The target is a helix-turn-helix domain-containing protein from Gammaproteobacteria.

Target sequence (residues cited without a prefix): MELSGFLAAMREREELSLRGLKERAADLDHAYIYRLEKGDRTSPSVDVRQKLAQALRLSEREAQVLELLAEQSVDDALYRLMLTDLRTPWEDMRDAARLSFRGERPTTEEAWMKRIQMIQDL

Starting antibody Fv (heavy chain H: and light chain L:, each numbered sequentially): VH: EVQLVESGGGLVQPGGSLRLSCAASGFTFKTYNMNWVRQAPGKGLEWVSWIPSFVDAKYYADSVKGRFTISRDNAKNSLSLQMNSLRDEDTAVYYCARPYGKDGNNGMAVWGQGTTVTVSS VL: DIQMTQSPSSVSASVGDRVTITCRASQGIKNYLAWYQQKPGKAPKFLIYAASKLQSGVPSRFSGSGSGTDFTLTISSLQPEDFATYYCLQDSYFLRTFGGGTKVEIK

Computed backbone of the complex, before any changes:
């Protein structure tokens, strides 16, 4: 999952056009929002991220995912886990996303849950 | 009042297809994960499938994987289960169910009354 | 996948008795367990979530305990209306698993 895909999915969830999103985030340029969703622009500022979180009505967990995606991509399975397993603390999800792997990275939610459980057992 | 109403059950031959629907009211449907659960006559509860509210993913029990497709229409507040290649063991009452809260998987707190699917020759 | 072993499969008890039902998970599921009551011809009724938290409107004679792999539902003083089948549900992963059920019969 990339920042661009996340922003598009959250806008779709809110049933907003790009213009509708711009109207909620009045200080944001329409063309800039479009480029973020296309992946032509990356690493939005803290101010831009805060405005997007408010305009998209992000939950706390969703805002945490936004902050991480502004810094790195996240494996699709881990991304789904971050947004579906809200009982796992964010810190454990974030730490899992930042793990270095000697072999293949996990590609399933079950495999990611096992890695998170190992972190929690430490 | 939170309410779930299943429909589309009936009698079907083995190898046939059937589409179940669940109409939701009294809550913001698009923000909840949704489940299908079934119960064969005289048997226990079996989880069938669930669909998250906003991630593009669908999850299935091994017994139905590849034959059943869960879907949702947030504009119509409806959940669906397309059942293909039906077998005798798919005979059951089918329930749709909503979790306790939006923020996590805290069981299945709200249930419909169920719709009956009978697969027989 | 996580298997849930529920016992006993049935129990026969008198009004006022203490009834204990257990579920065991094949691996740790923290407190991610719920309990349900089902009467014949009816949809399941939500009793307990997070292993021990009682749903609003459920009588206080129902209680849940446990964490990790071993979980218990207790009815402290059985009433005639508690005749039903009880199920546990684990939801710690993307797949969900019900226990096999416990039928409680009133003598």

Every structure described here, and every gain, loss or lack of change in binding, was computed rather than measured.

## Step 1: H:D103

Following H:D103→S, the antibody was predicted to bind more weakly. The aspartate, in CDR-H3, had only grazed L86, and the serine variant could not be placed reliably on the target. So marginal a contact did not explain the loss. The starting design remained the incumbent.

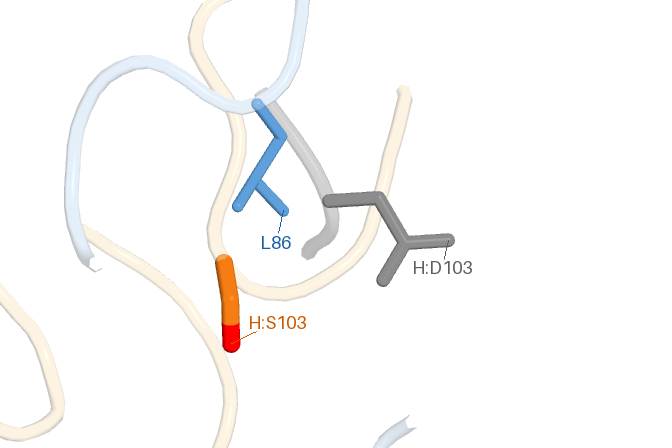
H:D103→S near L86, with the old side chain in gray, the new one in orange and the target in blue. Here and below, any dashes link polar atoms that lie close in one sampled model; the text follows the consensus of the predictions, so the two can differ.

## Step 2: Three aromatic residues

The bottom line on H:Y59→F + L:Y32→M + L:F94→L was far poorer predicted binding. H:Y59 in CDR-H2 had hydrogen-bonded to E109, both it and L:F94 in CDR-L3 had packed against that glutamate, and L:Y32 in CDR-L1 had rested on R87. The variant gave no dependable pose. Removing a hydroxyl and two rings probably weakened both patches, though the costs could not be separated.

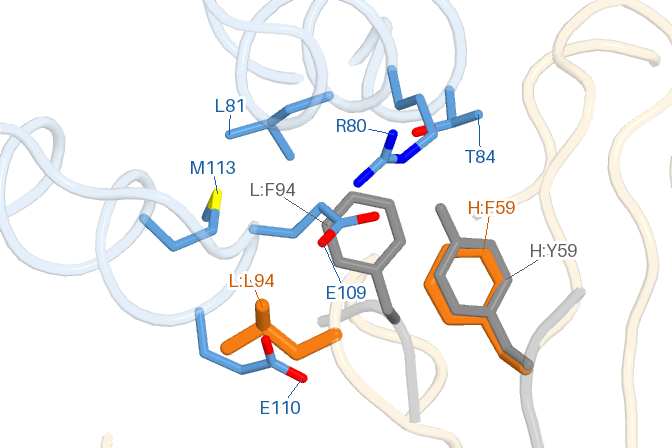
L:F94→L and H:Y59→F overlaid on the earlier pose, near T84, E109, E110 and M113.

## Step 3: H:V55 and H:G104

Placed in the incumbent, H:V55→I + H:G104→F appeared strongly unfavorable to modelled binding. The CDR-H2 valine had lain against R80 and L83, while the CDR-H3 glycine had made no lasting contact. Both mutations added bulk, perhaps more than this arrangement could accommodate, but there was no trustworthy pose to check that against.

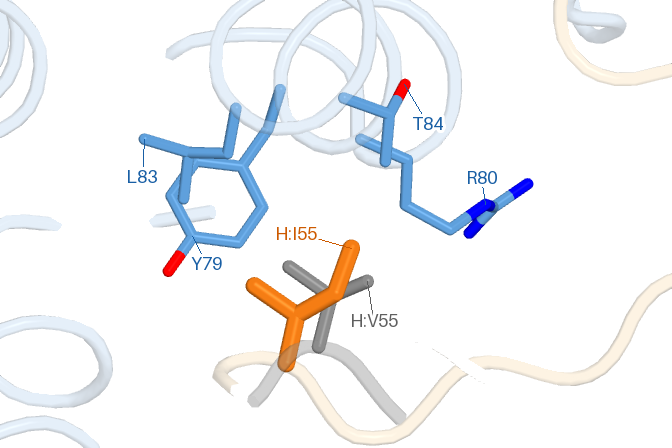
H:V55→I beside Y79, R80, L83 and T84.

## Step 4: H:D56 and L:Y32

After H:D56→G + L:Y32→P, computed binding was much weaker. H:D56 in CDR-H2 had only brushed R80, whereas L:Y32 had packed against R87. No convincing complex emerged. Besides removing the ring and the charge, proline and glycine may have disturbed their loops, one by restricting the backbone and the other by loosening it.

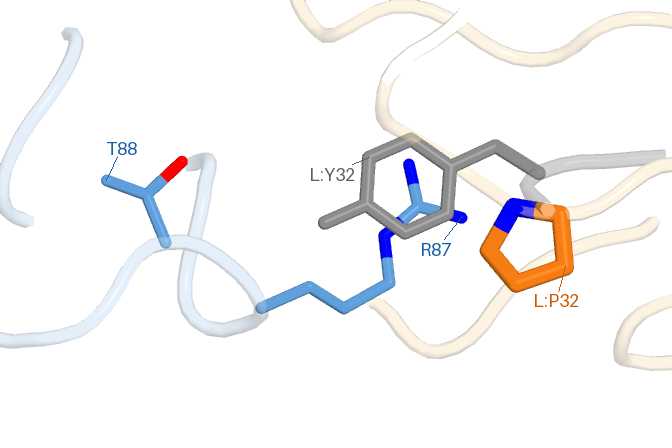
L:Y32→P overlaid on the earlier pose, with R87 and T88.

## Step 5: Both CDR3 loops

For H:D103→S + H:G104→F + L:F94→R, the upshot was greatly improved predicted binding, and this became the incumbent. L:R94 kept the packing against E109 and added a salt bridge, which phenylalanine could not offer. H:F104 covered L83 and T84, where glycine had held nothing, and H:S103 lay at the fringe of R13 and E62 instead of L86.

The whole pose shifted. H:T28 gained packing and a hydrogen bond with E15, and H:T31 met R13, while the contacts of H:P52 with T84, H:V55 with L83 and L:K30 with Q120 were lost. Both heavy-chain mutations had appeared in losing variants, which pointed toward the arginine or a cooperative effect, but neither explanation was isolated.

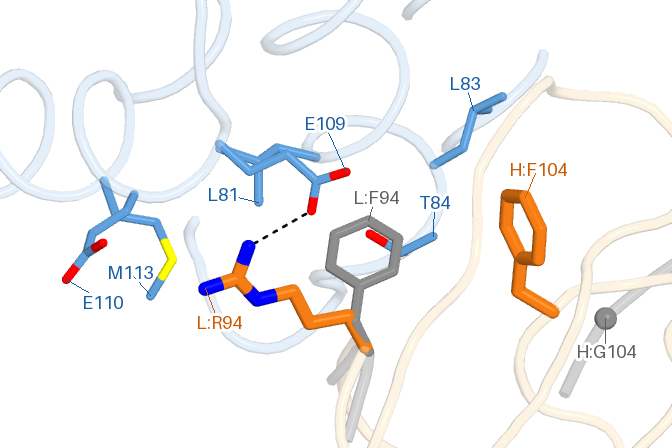
L:F94→R and H:G104→F near L83, T84, E109 and E110, with the old binder overlaid on the new pose.

## Step 6: Tryptophan at H:104

In the new incumbent, H:F104→W seemed inconsequential for predicted binding and was not kept. The indole held L83 but gave up T84, and H:F54 moved from M10 to A9 and E12. The site apparently had room for a larger ring without rewarding it.

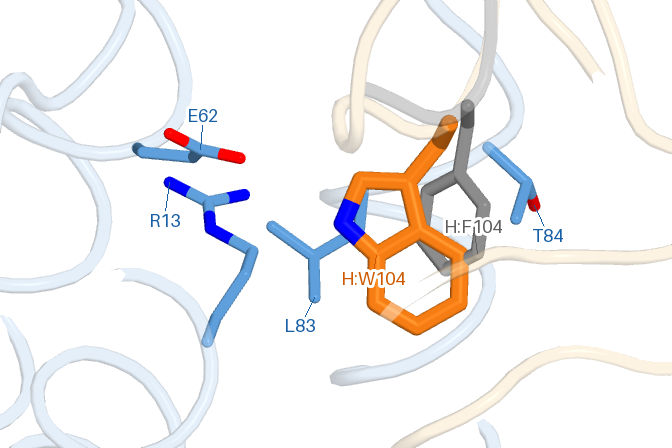
H:F104→W among R13, E62, L83 and T84.

## Step 7: Asparagine at H:104

Following H:F104→N, the antibody was expected to bind more weakly. Asparagine traded the packing on L83 and T84 for a hydrogen bond to the L83 backbone. H:F54 also left M10 and R13 for T84, and H:T31 lost E15. A small polar group seemed a poor substitute for a broad aromatic face here.

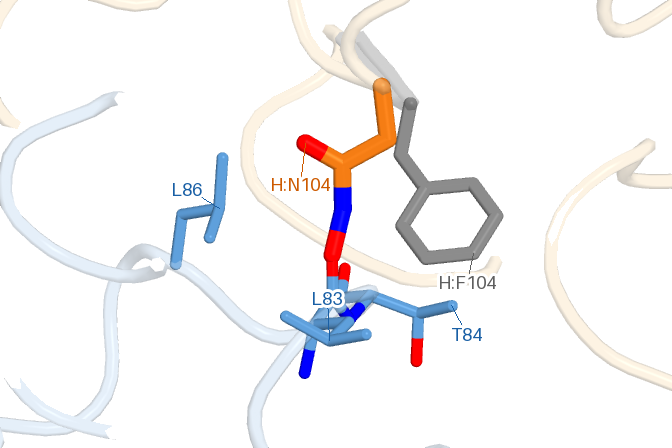
H:F104→N with L83, T84 and L86.

## Step 8: H:F104 and L:K30

The bottom line on H:F104→Y + L:K30→G was improved computed binding, and both were carried forward. Tyrosine preserved the ring contacts with L83 and T84, while glycine in CDR-L1 gave up the lysine's hydrogen bond to the L86 backbone. H:F54 exchanged M10 for A9 and E12, and H:T31 lost E15. These contacts did not readily explain the gain, and neither mutation could be credited alone.

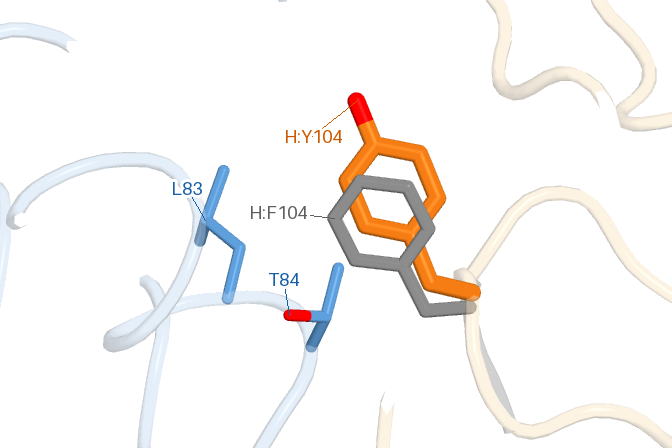
H:F104→Y against L83 and T84.

## Step 9: H:F54

Introduced into the incumbent, H:F54→E looked highly unfavorable to predicted binding. This CDR-H2 ring had lain along a target helix at A9, E12 and R13, and with glutamate the model found no reliable placement. The likely costs were lost nonpolar surface and a negative charge beside E12, despite the nearby R13.

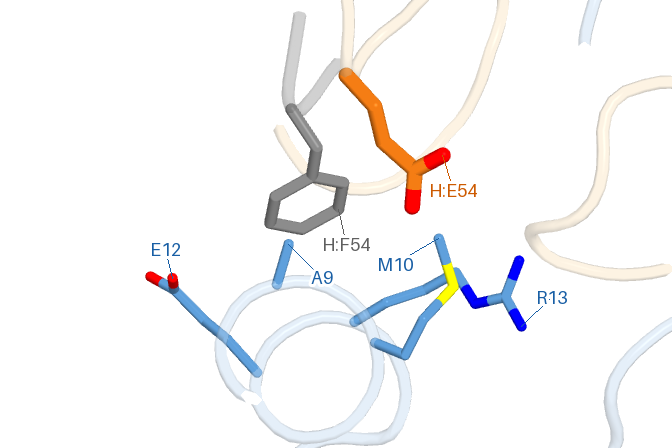
H:F54→E beside A9, M10, E12 and R13.

## Step 10: H:S103

With H:S103→L, the antibody was predicted to bind about as strongly as before, so serine stayed. It had only skimmed R13 and E62, whereas leucine reached S59. That extra packing against a small polar residue apparently bought little.

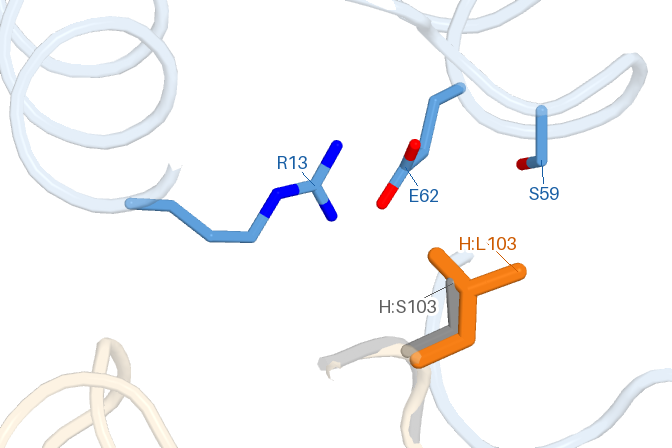
H:S103→L near R13, S59 and E62.

## Step 11: H:Y59, H:K102 and L:Y32

The net result of H:Y59→N + H:K102→Q + L:Y32→I was far poorer modelled binding. H:K102 in CDR-H3 had packed against R13, hydrogen-bonded to its backbone and formed a salt bridge with E15. H:Y59 had engaged E109, and L:Y32 had by then settled on L86. The variant had no credible pose, plausibly because losing a charge and two rings undermined separate patches at once.

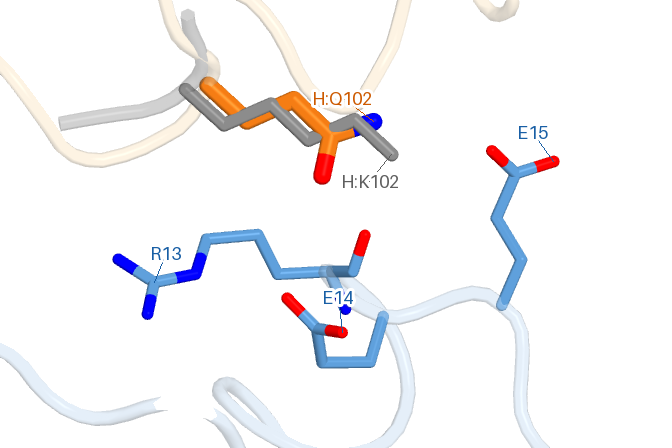
H:K102→Q overlaid on the earlier pose, with R13, E14 and E15.

## Step 12: H:A57 and L:R94

It seemed that H:A57→D + L:R94→S was very damaging to the incumbent's predicted binding. L:R94 had formed salt bridges with E109 and E110, and H:A57 in CDR-H2 had scarcely reached R80. No pose could be assigned with confidence. Serine has neither arginine's length nor its charge, making that the likelier cause, though the added aspartate may have contributed.

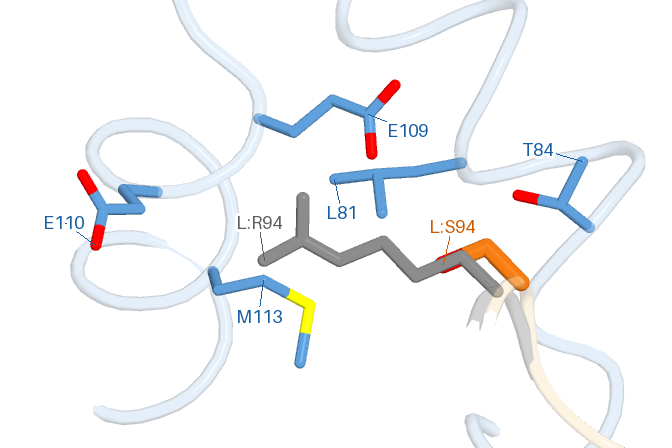
L:R94→S near T84, E109, E110 and M113.

## Step 13: H:N106, L:S92 and L:R94

Following H:N106→Y + L:S92→D + L:R94→M, computed binding fell steeply. H:N106 in CDR-H3 had made no persistent contact, and L:S92 in CDR-L3 had shared a main-chain hydrogen bond with L86. Methionine retained much of the arginine's reach but could not pair with E109 and E110. That again suggested charge mattered, although an uncertain pose and two accompanying mutations left it unproven.

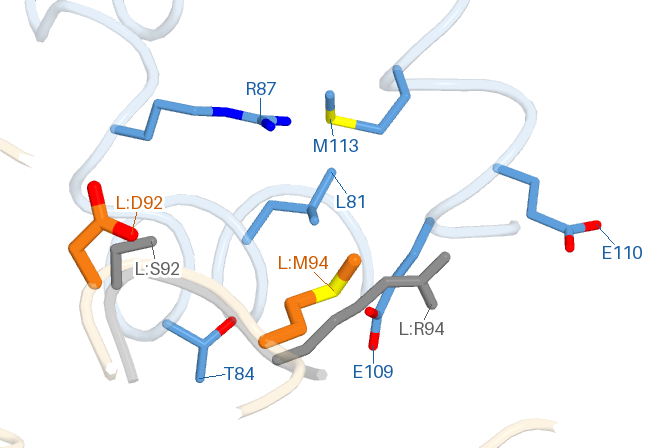
L:R94→M and L:S92→D near T84, R87, E109 and E110.

## Step 14: H:F54, H:K102 and L:Q27

The verdict on H:F54→I + H:K102→N + L:Q27→L was much poorer predicted binding. H:I54 kept R13 but took M10 in place of A9 and E12. H:N102 lost the E15 salt bridge and the hydrogen bond to the R13 backbone, and L:L27 in CDR-L1 lost the glutamine's hydrogen bond to R87. New contacts from H:Y59 to T84 and between the L:S92 and R87 backbones apparently could not compensate.

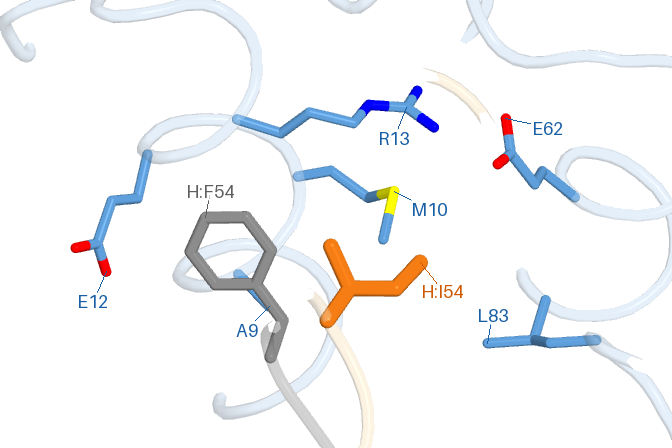
H:F54→I among A9, M10, E12 and R13.

## Step 15: H:V55

Placed alone in the incumbent, H:V55→I appeared favorable to predicted binding and was kept. Like valine, isoleucine packed against Y79 and R80, and elsewhere H:T31 regained E15. The extra carbon probably gave a snugger fit. This mutation had been part of the heavy loss in step 3, but there it had a partner and preceded the change in pose.

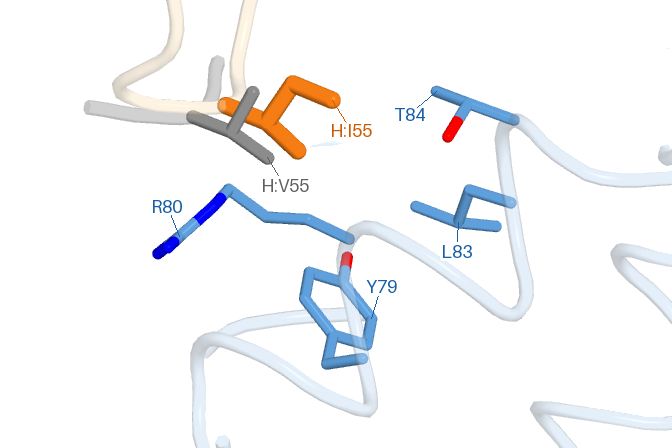
H:V55→I with Y79, R80, L83 and T84.

## Step 16: H:A57, H:Y59 and L:S92

After H:A57→R + H:Y59→H + L:S92→G, the antibody was predicted to bind far more weakly. Arginine put a large cation where alanine had grazed R80, histidine shortened the side chain that had bonded to E109, and glycine may have loosened the backbone paired with L86. Without a reliable pose, any of them could have been responsible.

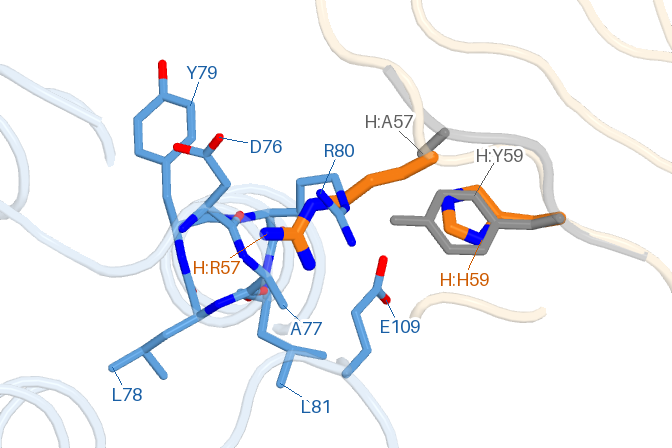
H:A57→R and H:Y59→H overlaid on the earlier pose, near Y79, R80, L81 and E109.

## What the target wanted

The best design came from step 15 and was predicted to bind far better than the start. It carried H:V55→I + H:D103→S + H:G104→Y + L:K30→G + L:F94→R.

Final sequence: VH: EVQLVESGGGLVQPGGSLRLSCAASGFTFKTYNMNWVRQAPGKGLEWVSWIPSFIDAKYYADSVKGRFTISRDNAKNSLSLQMNSLRDEDTAVYYCARPYGKSYNNGMAVWGQGTTVTVSS VL: DIQMTQSPSSVSASVGDRVTITCRASQGIGNYLAWYQQKPGKAPKFLIYAASKLQSGVPSRFSGSGSGTDFTLTISSLQPEDFATYYCLQDSYRLRTFGGGTKVEIK

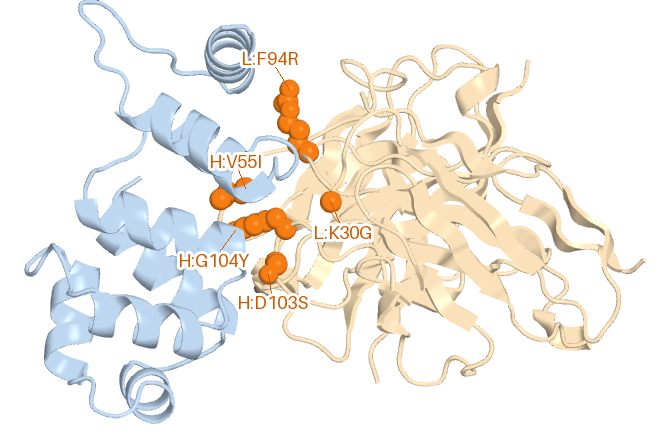
The final complex, with the target in pale blue, the binder in pale orange and side chains that differ from the start as orange spheres.

The predictions favored positive charges facing two acidic patches: L:R94 at E109 and E110, supported by H:Y59 on E109, and H:K102 at E15, supported by H:T28 and H:T31. They also favored an aromatic ring at H:104 over L83 and T84, phenylalanine at H:54 along A9, E12 and R13, and isoleucine at H:55 against Y79 and R80. The D85–R87 loop was held largely by the rings of L:Y32 and L:Y93 and by hydrogen bonds from L:Q27 and L:S92, while H:103 accepted either serine or leucine.

The clearest things to avoid were an acid at H:54 and a small polar residue at H:104. Every variant that replaced H:Y59, H:K102, L:Y32 or L:R94 was also predicted to bind much worse, so those residues seemed worth preserving, although each was changed only alongside other mutations.